# Reviewing a nanobody against the antidote protein VapI

The starting design was a 121-residue nanobody directed at VapI, a Lachnospiraceae plasmid maintenance antidote protein with an XRE-type helix-turn-helix domain. All structures and outcomes here are computed predictions, and none was measured in an assay.

Target sequence: MKNIIKEETLGQRIKAARIRMGMTQEQLAEVMCIPKSTISAYENDKVDIKGSVLVELSKHLDTTPNYLLGLEGKEEDAYLKEINSLLAKITNIKIRRILKTQIEALVK

Starting nanobody: QVQLQESGGGLVQPGGSLRLSCAASGRTDNLEAASWFRQAPGKEREFVAVAILDDGRTFYADSVQGRFTVSRDDAKNTVYLQMNSLKPEDTAVYYCAILRTDDYGREEFYWGQGTQVTVSS

Predicted structure:
């Protein structure tokens, strides 16, 4: 009997992102100015990672804290992504309030 | 001390397929990942695909997702890149990169010599 699919862990995402960058654990440890053993502990889910460290990891791994935390899913609706991009271009607060009210009226 | 022998490159028409091979010899224990990178003339080397060998996860660049597949033959210590629906923009030298961890936990990437893939009508 095969186990059900195990969700990726934070450490597994760090490892994958690092390997995509072509970096060894030693190289990542060097740019983060921490011991290699600490990187290994992160990748093996042995210790909790402080938020500030997670942000720094994301920068060096050319990714985001949301990706590492597993919050960027394959389920992102392409239409929602397009709408969010358009909304980001609207900086006028009065217009944003009008849009919010209209959206709220459409949501039952 | 891992030696990599790449093969399978060549000239192919758009829409065609190729299978690249990367045979590893020497110290082939403790291989962590098998990756493919590519470099087109005048561009920086870019990630194409990786297989994480201990857990079986695979990852692909957006530009090749759905068209390329990494696989492996453990008996031959060989990793493959199946490339389908090839486009002219896939033209590049393709490099195999193998990540190995020694008995002391130190990691090292080993790189092949590269194999040319040309997609042209």
């Amino acid at each position: 009997m095969k186990n059900i699919i195990k969700e990726e862990t934070l450490g597994q995402r760090i490892k994958a992102a690092r390997i995509r960058m072509g970096m060894t654990q030693e190289q990542l440890a060097e740019v983060m100015c921490i011991p290699k053993s600490t990187i290994s502990a992160y990748e093996n889910d042995k210790v909790d990672i402080k938020g500030s460290v997670l942000v720094e990891l994301s920068k060096h791994l050319d990714t985001t804290p949301n990706y590492l935390l597993g919050l960027e899913g394959k389920e992102e609706d392409a239409y929602l992504k397009e709408i969010n991009s358009l909304l980001a271009k609207i900086t006028n607060i009065k217009i944003r309030r009008i849009l919010k009210t209209q959206i709220e009226a459409l949501v039952k | 001390q891992v030696q990599l022998q790449e093969s399978g490159g060549g000239l192919v028409q758009p829409g065609g397929s190729l299978r690249l091979s990367c045979a590893a010899s020497g110290r082939t224990d403790n291989l962590e990942a098998a990756s493919w990178f590519r470099q087109a003339p005048g561009k920086e080397r870019e990630f194409v695909a990786v297989a994480i060998l201990d857990d079986g996860r695979t990852f692909y660049a957006d530009s090749v997702q759905g068209r390329f597949t990494v696989s492996r033959d453990d008996a031959k210590n060989t990793v493959y890149l199946q490339m389908n629906s090839l486009k002219p923009e896939d033209t590049a030298v393709y490099y195999c990169a193998i990540l190995r961890t020694d008995d002391y936990g130190r990691e090292e990437f080993y790189w092949g010599q590269g194999t040319q893939v040309t997609v042209s009508s």

Residues are numbered sequentially along each chain, not by an antibody scheme. The nanobody sat across a target helix and the loop following it. Its Ala33 and Leu99 packed on target Ile19, while Glu32 and Asp54 formed salt bridges with target Lys15. CDR2 reached target Glu8, Gln12 and Ala16, and framework Phe47 rested on target Arg20. CDR3 covered target Gly22 to Gln25 and also met target Arg18 and Lys36.

## 1. Positions 54, 107 and 108

The first variant had tyrosine in place of Asp54, glycine in place of Glu107 and proline in place of Glu108. Asp54 had paired with target Lys15, Glu107 had engaged target Arg18, Thr24 and Gln25, and Glu108 had grazed target Thr24. The result was a large predicted loss, with no reliable pose. Removing acidic partners for the target's basic residues probably hurt, though no substitution was isolated.

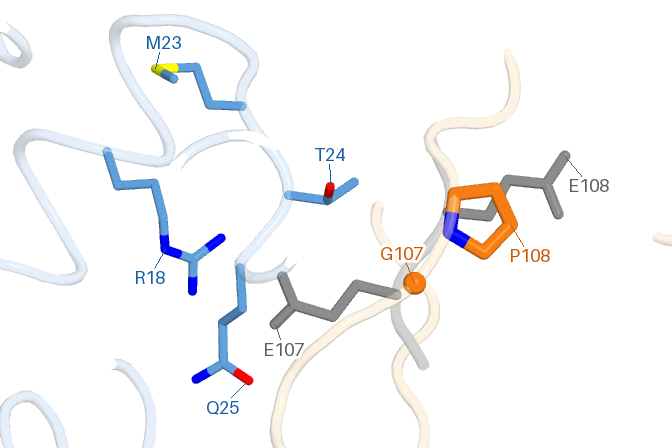
Gly107 and Pro108, overlaid on the earlier pose, near target Arg18 and Met23 to Gln25, with old side chains gray, new ones orange and target residues blue. Only one of the repeated predictions is pictured each time, with dashes for its possible hydrogen bonds; the text goes by what most predictions agree on, which may be fewer bonds.

## 2. Position 50

Isoleucine was tried in place of CDR2's Val50, which had only brushed target Ile19. This brought a predicted loss. Ile50 did pack on that residue, so the contacts do not explain the decline.

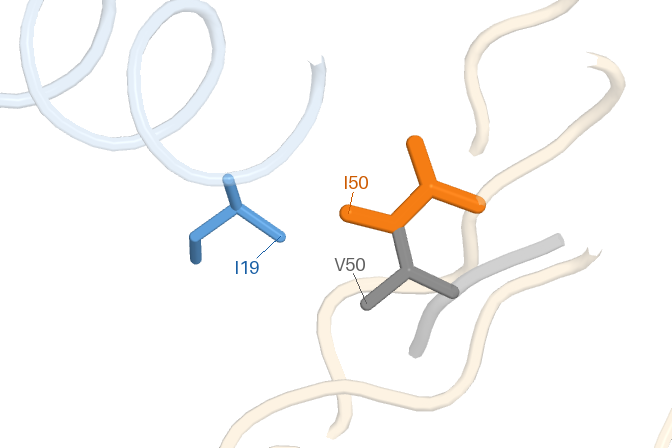
Isoleucine in place of Val50, beside target Ile19.

## 3. Positions 35, 105 and 109

This variant carried threonine in place of Ser35, alanine in place of Gly105 and isoleucine in place of Phe109. Ser35 had grazed target Ile19, Gly105's backbone had hydrogen-bonded to target Lys36, and Phe109 had covered target Gly22, Met23 and Thr24. Predicted binding was essentially unchanged, and the starting design remained the current lead. Each replacement reproduced its predecessor's contacts, which may explain the tolerance.

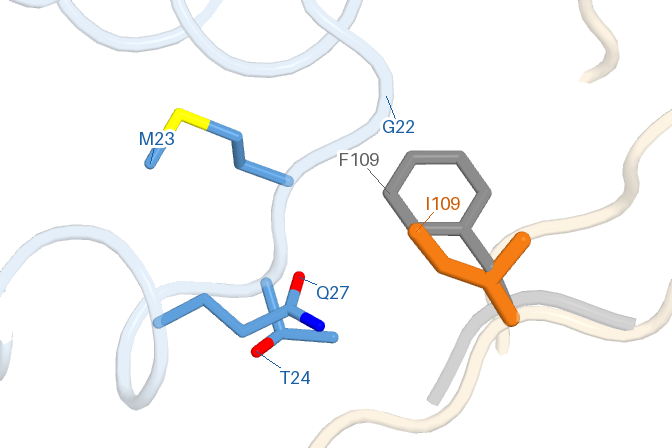
Isoleucine in place of Phe109, with the old binder overlaid on the new pose, near target Gly22, Met23, Thr24 and Gln27.

## 4. Positions 32, 33 and 99

Tryptophan went in place of both Glu32 and Leu99, and valine in place of Ala33. Glu32 had paired with target Lys15, and the other two had packed on target Ile19. A large predicted loss followed, and the pose became uncertain. Crowding and the missing charge were both plausible causes.

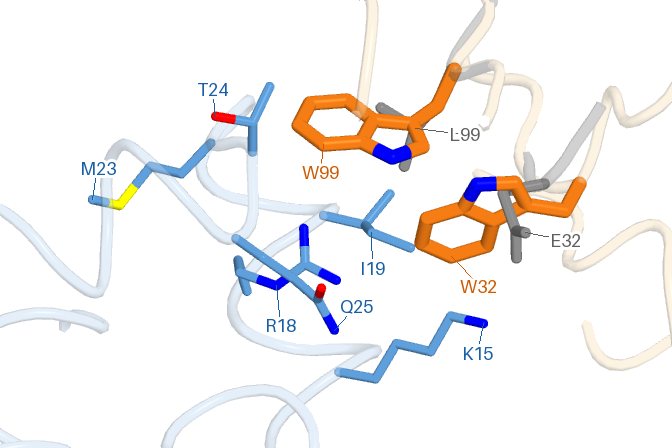
Trp32 and Trp99, overlaid on the earlier pose, near target Lys15, Arg18, Ile19 and Met23 to Gln25.

## 5. Position 99

The only substitution was isoleucine in place of Leu99, a CDR3 contact for target Ile19. It produced a large predicted loss. No dependable pose emerged. Isoleucine is as large and hydrophobic as leucine but branches nearer the backbone, suggesting that shape mattered here.

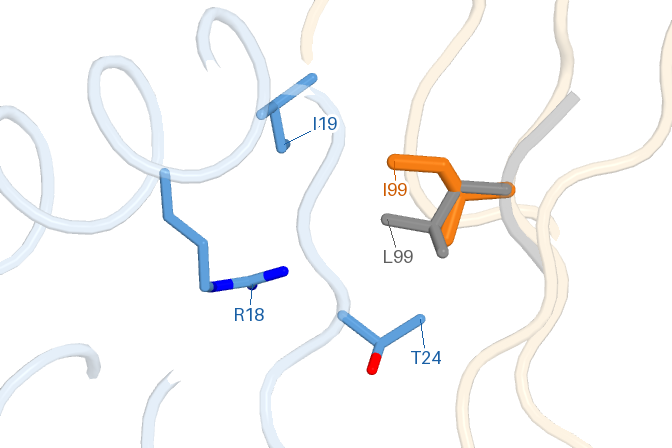
Isoleucine in place of Leu99, near target Arg18, Ile19 and Thr24.

## 6. Position 55

Glutamine was put in place of Asp55, a CDR2 residue just touching target Gln12. The prediction hardly moved, and the variant was not kept. Gln55 packed on target Gln12 and binder Ile52 on target Ala16, but binder Arg57 lost its hydrogen bond to the Gln12 backbone. These changes may have cancelled out.

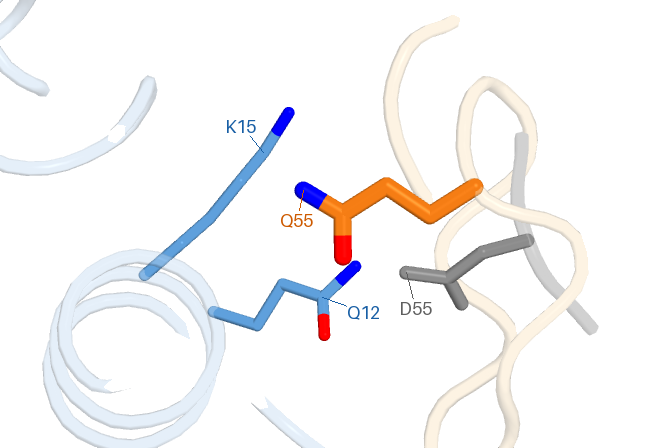
Glutamine in place of Asp55, near target Gln12 and Lys15.

## 7. Position 109

Here threonine stood in place of Phe109, which had lain over target Gly22 to Thr24. The outcome was a predicted loss, without a trustworthy pose. A small polar side chain probably covered this loop poorly.

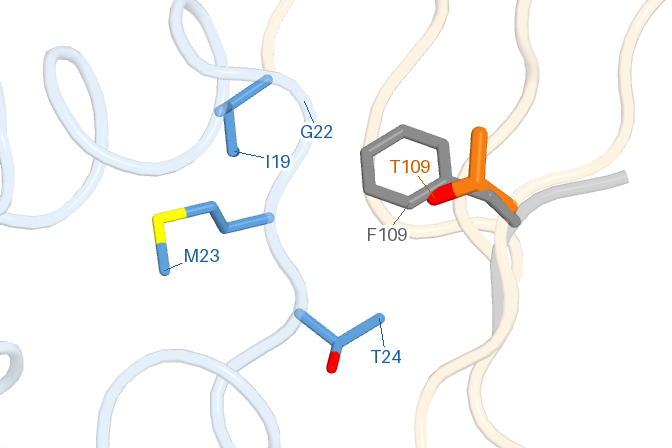
Threonine in place of Phe109, near target Ile19 and Gly22 to Thr24.

## 8. Positions 52, 57 and 107

This variant combined leucine in place of Ile52, tyrosine in place of Arg57 and aspartate in place of Glu107. Ile52 had brushed target Ile19, Arg57 had engaged target Glu8 and Gln12, and Glu107 had reached target Arg18, Thr24 and Gln25. Together they gave a large predicted loss and no settled pose. Aspartate keeps the charge but may have fallen short of target Arg18, although the other substitutions could equally have been responsible.

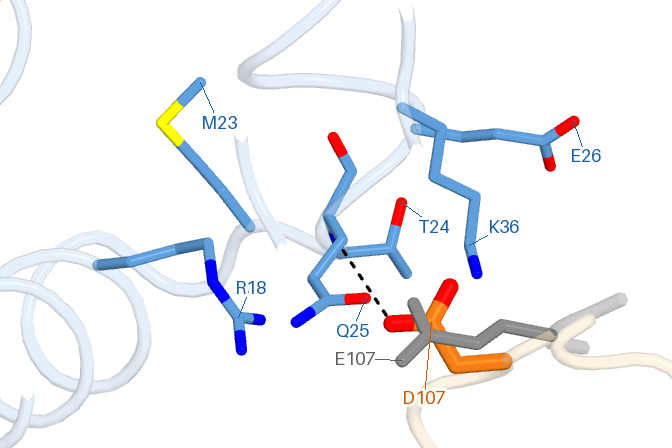
Aspartate in place of Glu107, near target Arg18, Met23 to Glu26 and Lys36.

## 9. Position 59

Glutamine was introduced in place of CDR2's Phe59, which had packed on target Ala16. This was a predicted gain, and the variant became the current lead. Gln59 hydrogen-bonded to target Glu8 and Arg20, while binder Phe37 now packed on target Arg20 and binder Ile52 on target Ala16. An amide, which both donates and accepts hydrogen bonds, apparently suited these charged neighbors better than a phenyl ring.

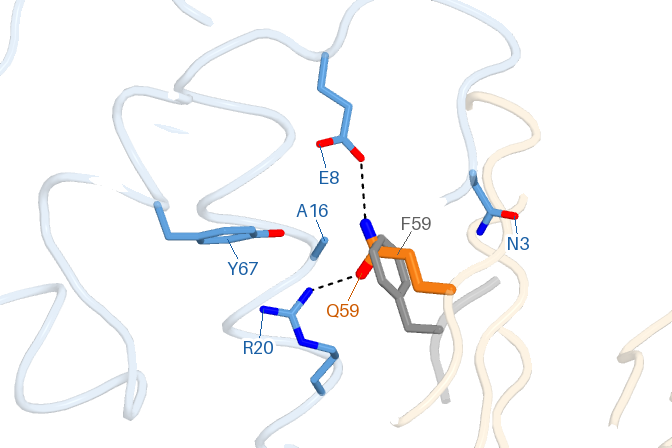
Glutamine in place of Phe59, near target Asn3, Glu8, Ala16, Arg20 and Tyr67.

## 10. Position 55

Glutamine in place of Asp55, still a marginal contact for target Gln12, was now tried alongside Gln59. It gave a predicted gain and was carried forward into the current lead. Gln55 packed on target Gln12, although binder Arg57 gave up its contacts there and its salt bridge to target Glu8. The contacts do not clearly explain the gain, but the contrast with variant 6 suggests that the effect depended on position 59.

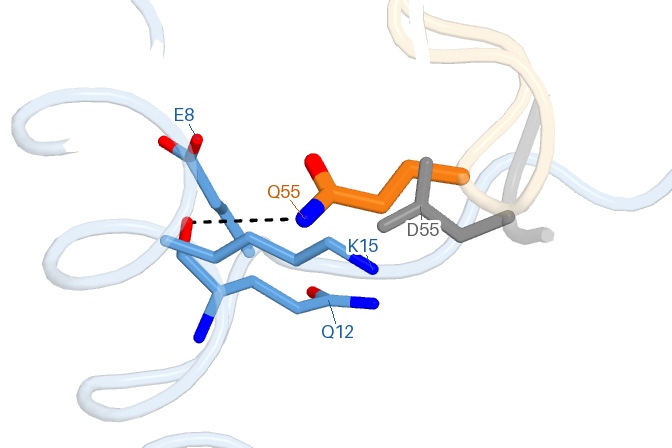
Glutamine in place of Asp55, near target Glu8, Gln12 and Lys15.

## 11. Position 109

Histidine was tested in place of Phe109, which in the current lead packed on target Ile19, Gly22 and Met23. A predicted loss resulted. His109 lay against target Gly22 to Thr24 but no longer packed on Ile19. The smaller, more polar ring likely offered less hydrophobic cover.

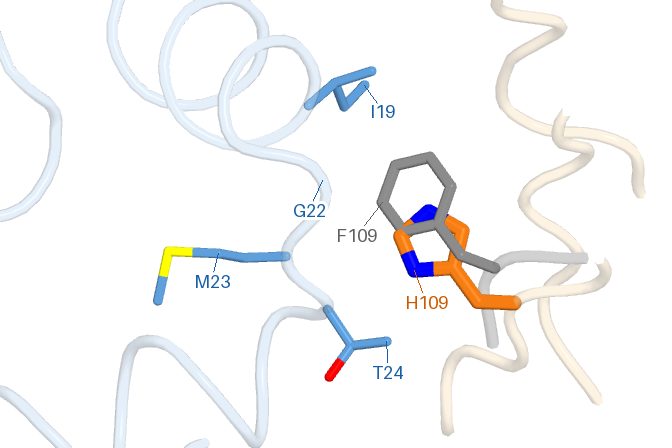
Histidine in place of Phe109, near target Ile19 and Gly22 to Thr24.

## 12. Position 32

This variant had tyrosine in place of Glu32, CDR1's salt-bridge partner for target Lys15. The predicted loss was large. Tyr32 made no consistent target contact, so it seemingly offered nothing to replace the charge pairing.

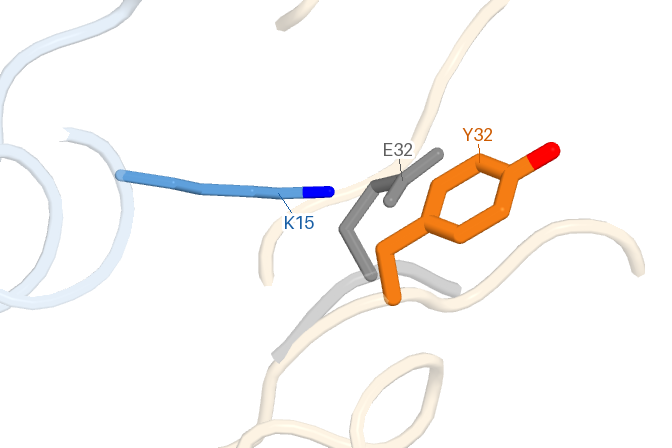
Tyrosine in place of Glu32, near target Lys15.

## 13. Position 33

Leucine went in place of Ala33, which had sat against target Ile19. This caused a large predicted loss. Leu33 still met target Ile19, but the pose shifted. Binder Ile52 moved from target Ala16 to Ile4 and Ile5, and binder Phe37 reached target Met21. Binder Asp54 and Gln55 parted from target Lys15 and Gln12, respectively. The extra bulk probably pushed the nanobody out of register.

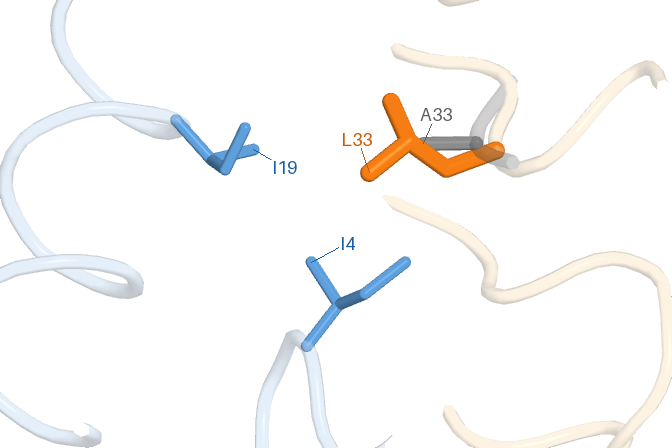
Leucine in place of Ala33, with the old binder overlaid on the new pose, near target Ile4 and Ile19.

## 14. Position 99

Arginine was put in place of Leu99, which had packed on target Ile19. The variant showed a large predicted loss and could not be placed reliably. A positive charge likely fitted badly beside a hydrophobic residue flanked by target Lys15 and Arg18. Given isoleucine's earlier result, shape may also have contributed.

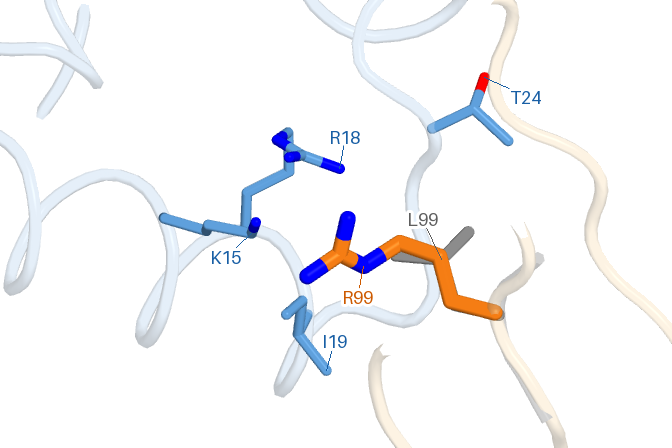
Arg99, overlaid on the earlier pose, near target Lys15, Arg18, Ile19 and Thr24.

## 15. Position 107

Histidine stood in place of Glu107. The glutamate had paired with target Arg18, packed on target Thr24 and Gln25, and hydrogen-bonded to the Gln25 backbone. Its own backbone had bonded to target Glu26, whose like charge lay close by. A large predicted loss came with an unresolved pose. The glutamate's interactions apparently outweighed any repulsion.

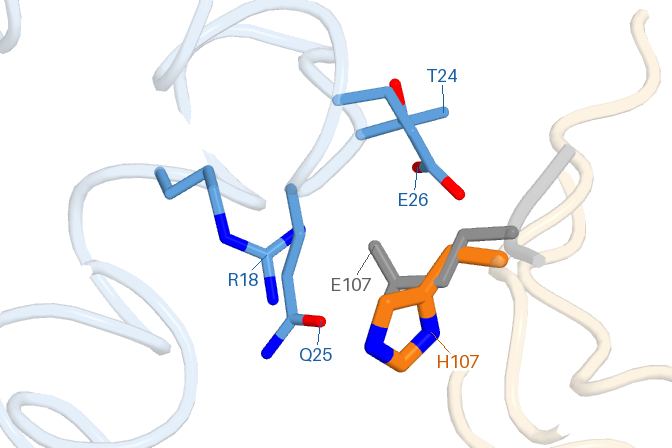
His107, overlaid on the earlier pose, near target Arg18 and Thr24 to Glu26.

## 16. Positions 50, 59 and 109

This variant had tryptophan in place of both Val50 and Gln59, and histidine in place of Phe109. Val50 had grazed target Ile19, Gln59 had bonded to target Glu8 and Arg20, and Phe109 had covered target Ile19, Gly22 and Met23. The combination led to a large predicted loss, with no credible pose. His109 had already been unfavorable alone, and the bulky tryptophans may have added crowding.

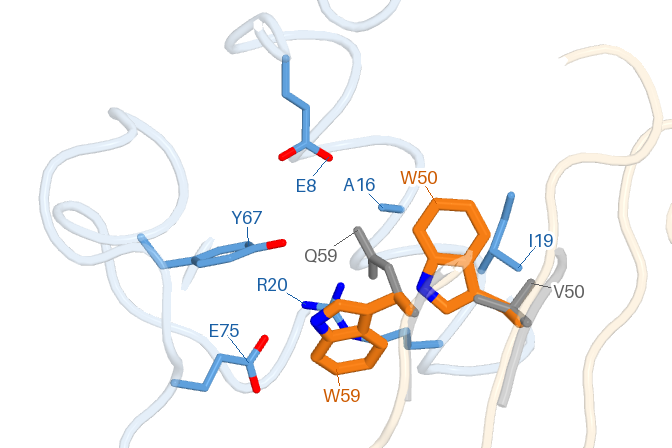
Trp50 and Trp59, overlaid on the earlier pose, near target Glu8, Ala16, Ile19, Arg20, Tyr67 and Glu75.

## 17. Position 55

Arginine was tried in place of Gln55, which had packed on target Gln12. It registered as a predicted loss. Arg55 hydrogen-bonded to target Gln12, and binder Arg57 regained its salt bridge with target Glu8. However, binder Asp54 let go of target Lys15, and binder Gln59 of target Glu8. A positive charge near that lysine may have unsettled the polar network.

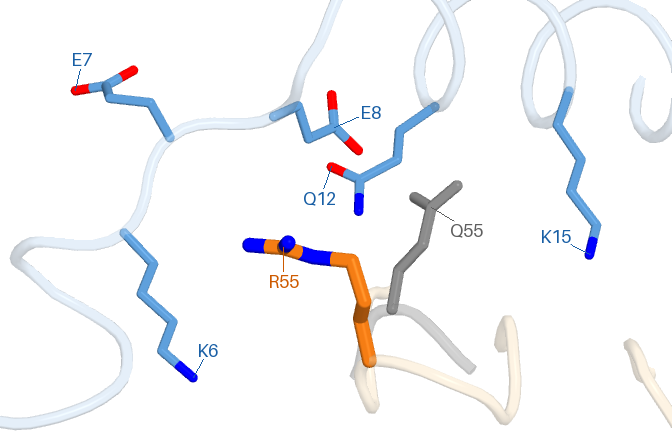
Arginine in place of Gln55, near target Lys6 to Glu8, Gln12 and Lys15.

## 18. Position 109

Valine went in place of Phe109, which had covered target Ile19, Gly22 and Met23. The result was a large predicted loss. Val109 only skimmed target Gly22 and Thr24. It was probably too short, whereas the longer isoleucine had maintained loop packing in variant 3.

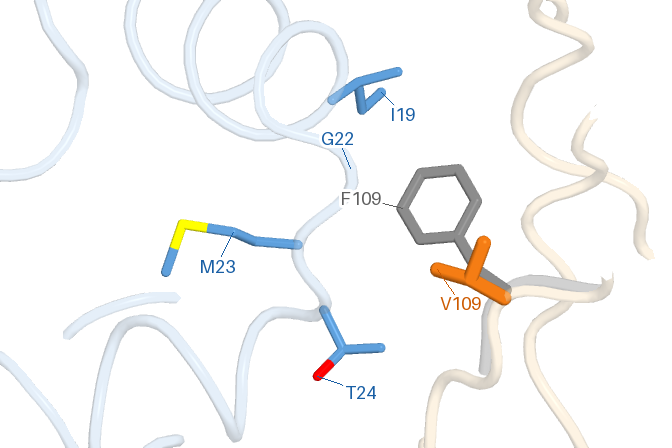
Valine in place of Phe109, near target Ile19 and Gly22 to Thr24.

## 19. Positions 50, 108 and 109

Threonine was put in place of both Val50 and Glu108, and tryptophan in place of Phe109. Val50 and Glu108 had lightly touched target Ile19 and Thr24, respectively, and Phe109 had packed on target Ile19, Gly22 and Met23. The variant delivered a predicted gain and became the current lead.

Trp109 kept that packing and added hydrogen bonds to the backbone of target Gly22 and Met23. Thr108 remained marginal. Binder Thr50 and Ile52 packed on target Ile19 as Leu99 ceased to, and binder Gln59 bonded to target Tyr67. Tryptophan's broad ring and hydrogen-bond donor offer a plausible explanation, but no substitution was tested alone.

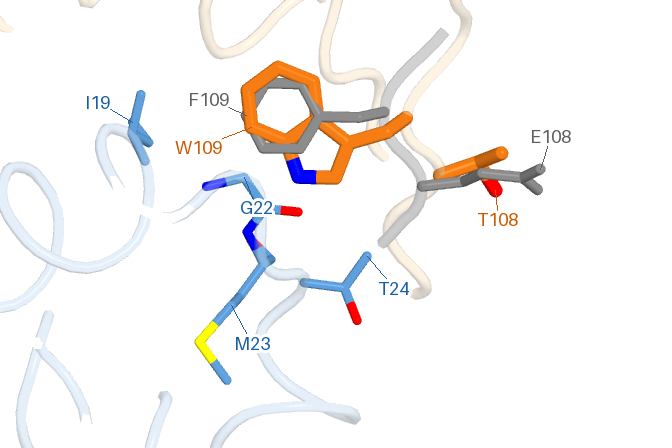
Tryptophan in place of Phe109 and threonine in place of Glu108, near target Ile19 and Gly22 to Thr24.

## The resulting design

Variant 19 was the best overall, carrying Thr50, Gln55, Gln59, Thr108 and Trp109. It showed a large predicted gain over the start, with a confidently modelled interface.

Final nanobody: QVQLQESGGGLVQPGGSLRLSCAASGRTDNLEAASWFRQAPGKEREFVATAILDQGRTQYADSVQGRFTVSRDDAKNTVYLQMNSLKPEDTAVYYCAILRTDDYGRETWYWGQGTQVTVSS

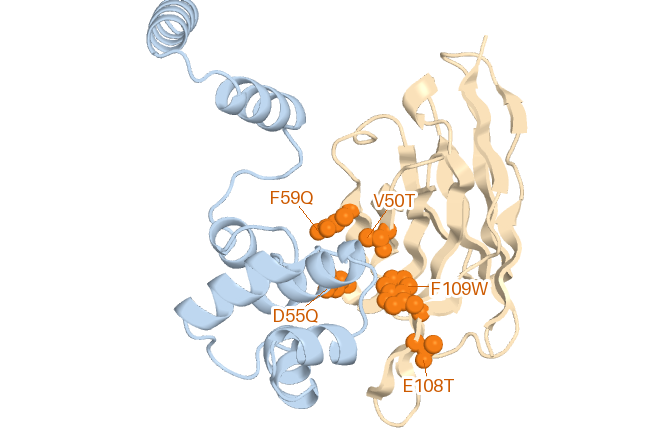
The whole final complex, with the target pale blue, the binder pale orange and side chains that differ from the start as orange spheres.

## What this target wants from a binder

The predictions favored close packing around target Ile19, supplied in the end by binder Ala33, Thr50, Ile52 and Trp109. Position 33 did best small. Leucine was preferred at 99, even though its direct contact eventually lapsed. Over target Gly22 and Met23, position 109 favored a large hydrophobic side chain, with tryptophan in the best combination.

Around this core, the predictions favored acidic binder residues: Glu32 and Asp54 facing target Lys15, and Glu107 facing target Arg18. Neutral glutamines suited position 55, against target Gln12, and position 59, between target Arg20 and Tyr67.

The predictions argued against removing those acids, enlarging position 33, replacing Leu99, or putting isoleucine at 50, arginine at 55, or valine, threonine or histidine at 109.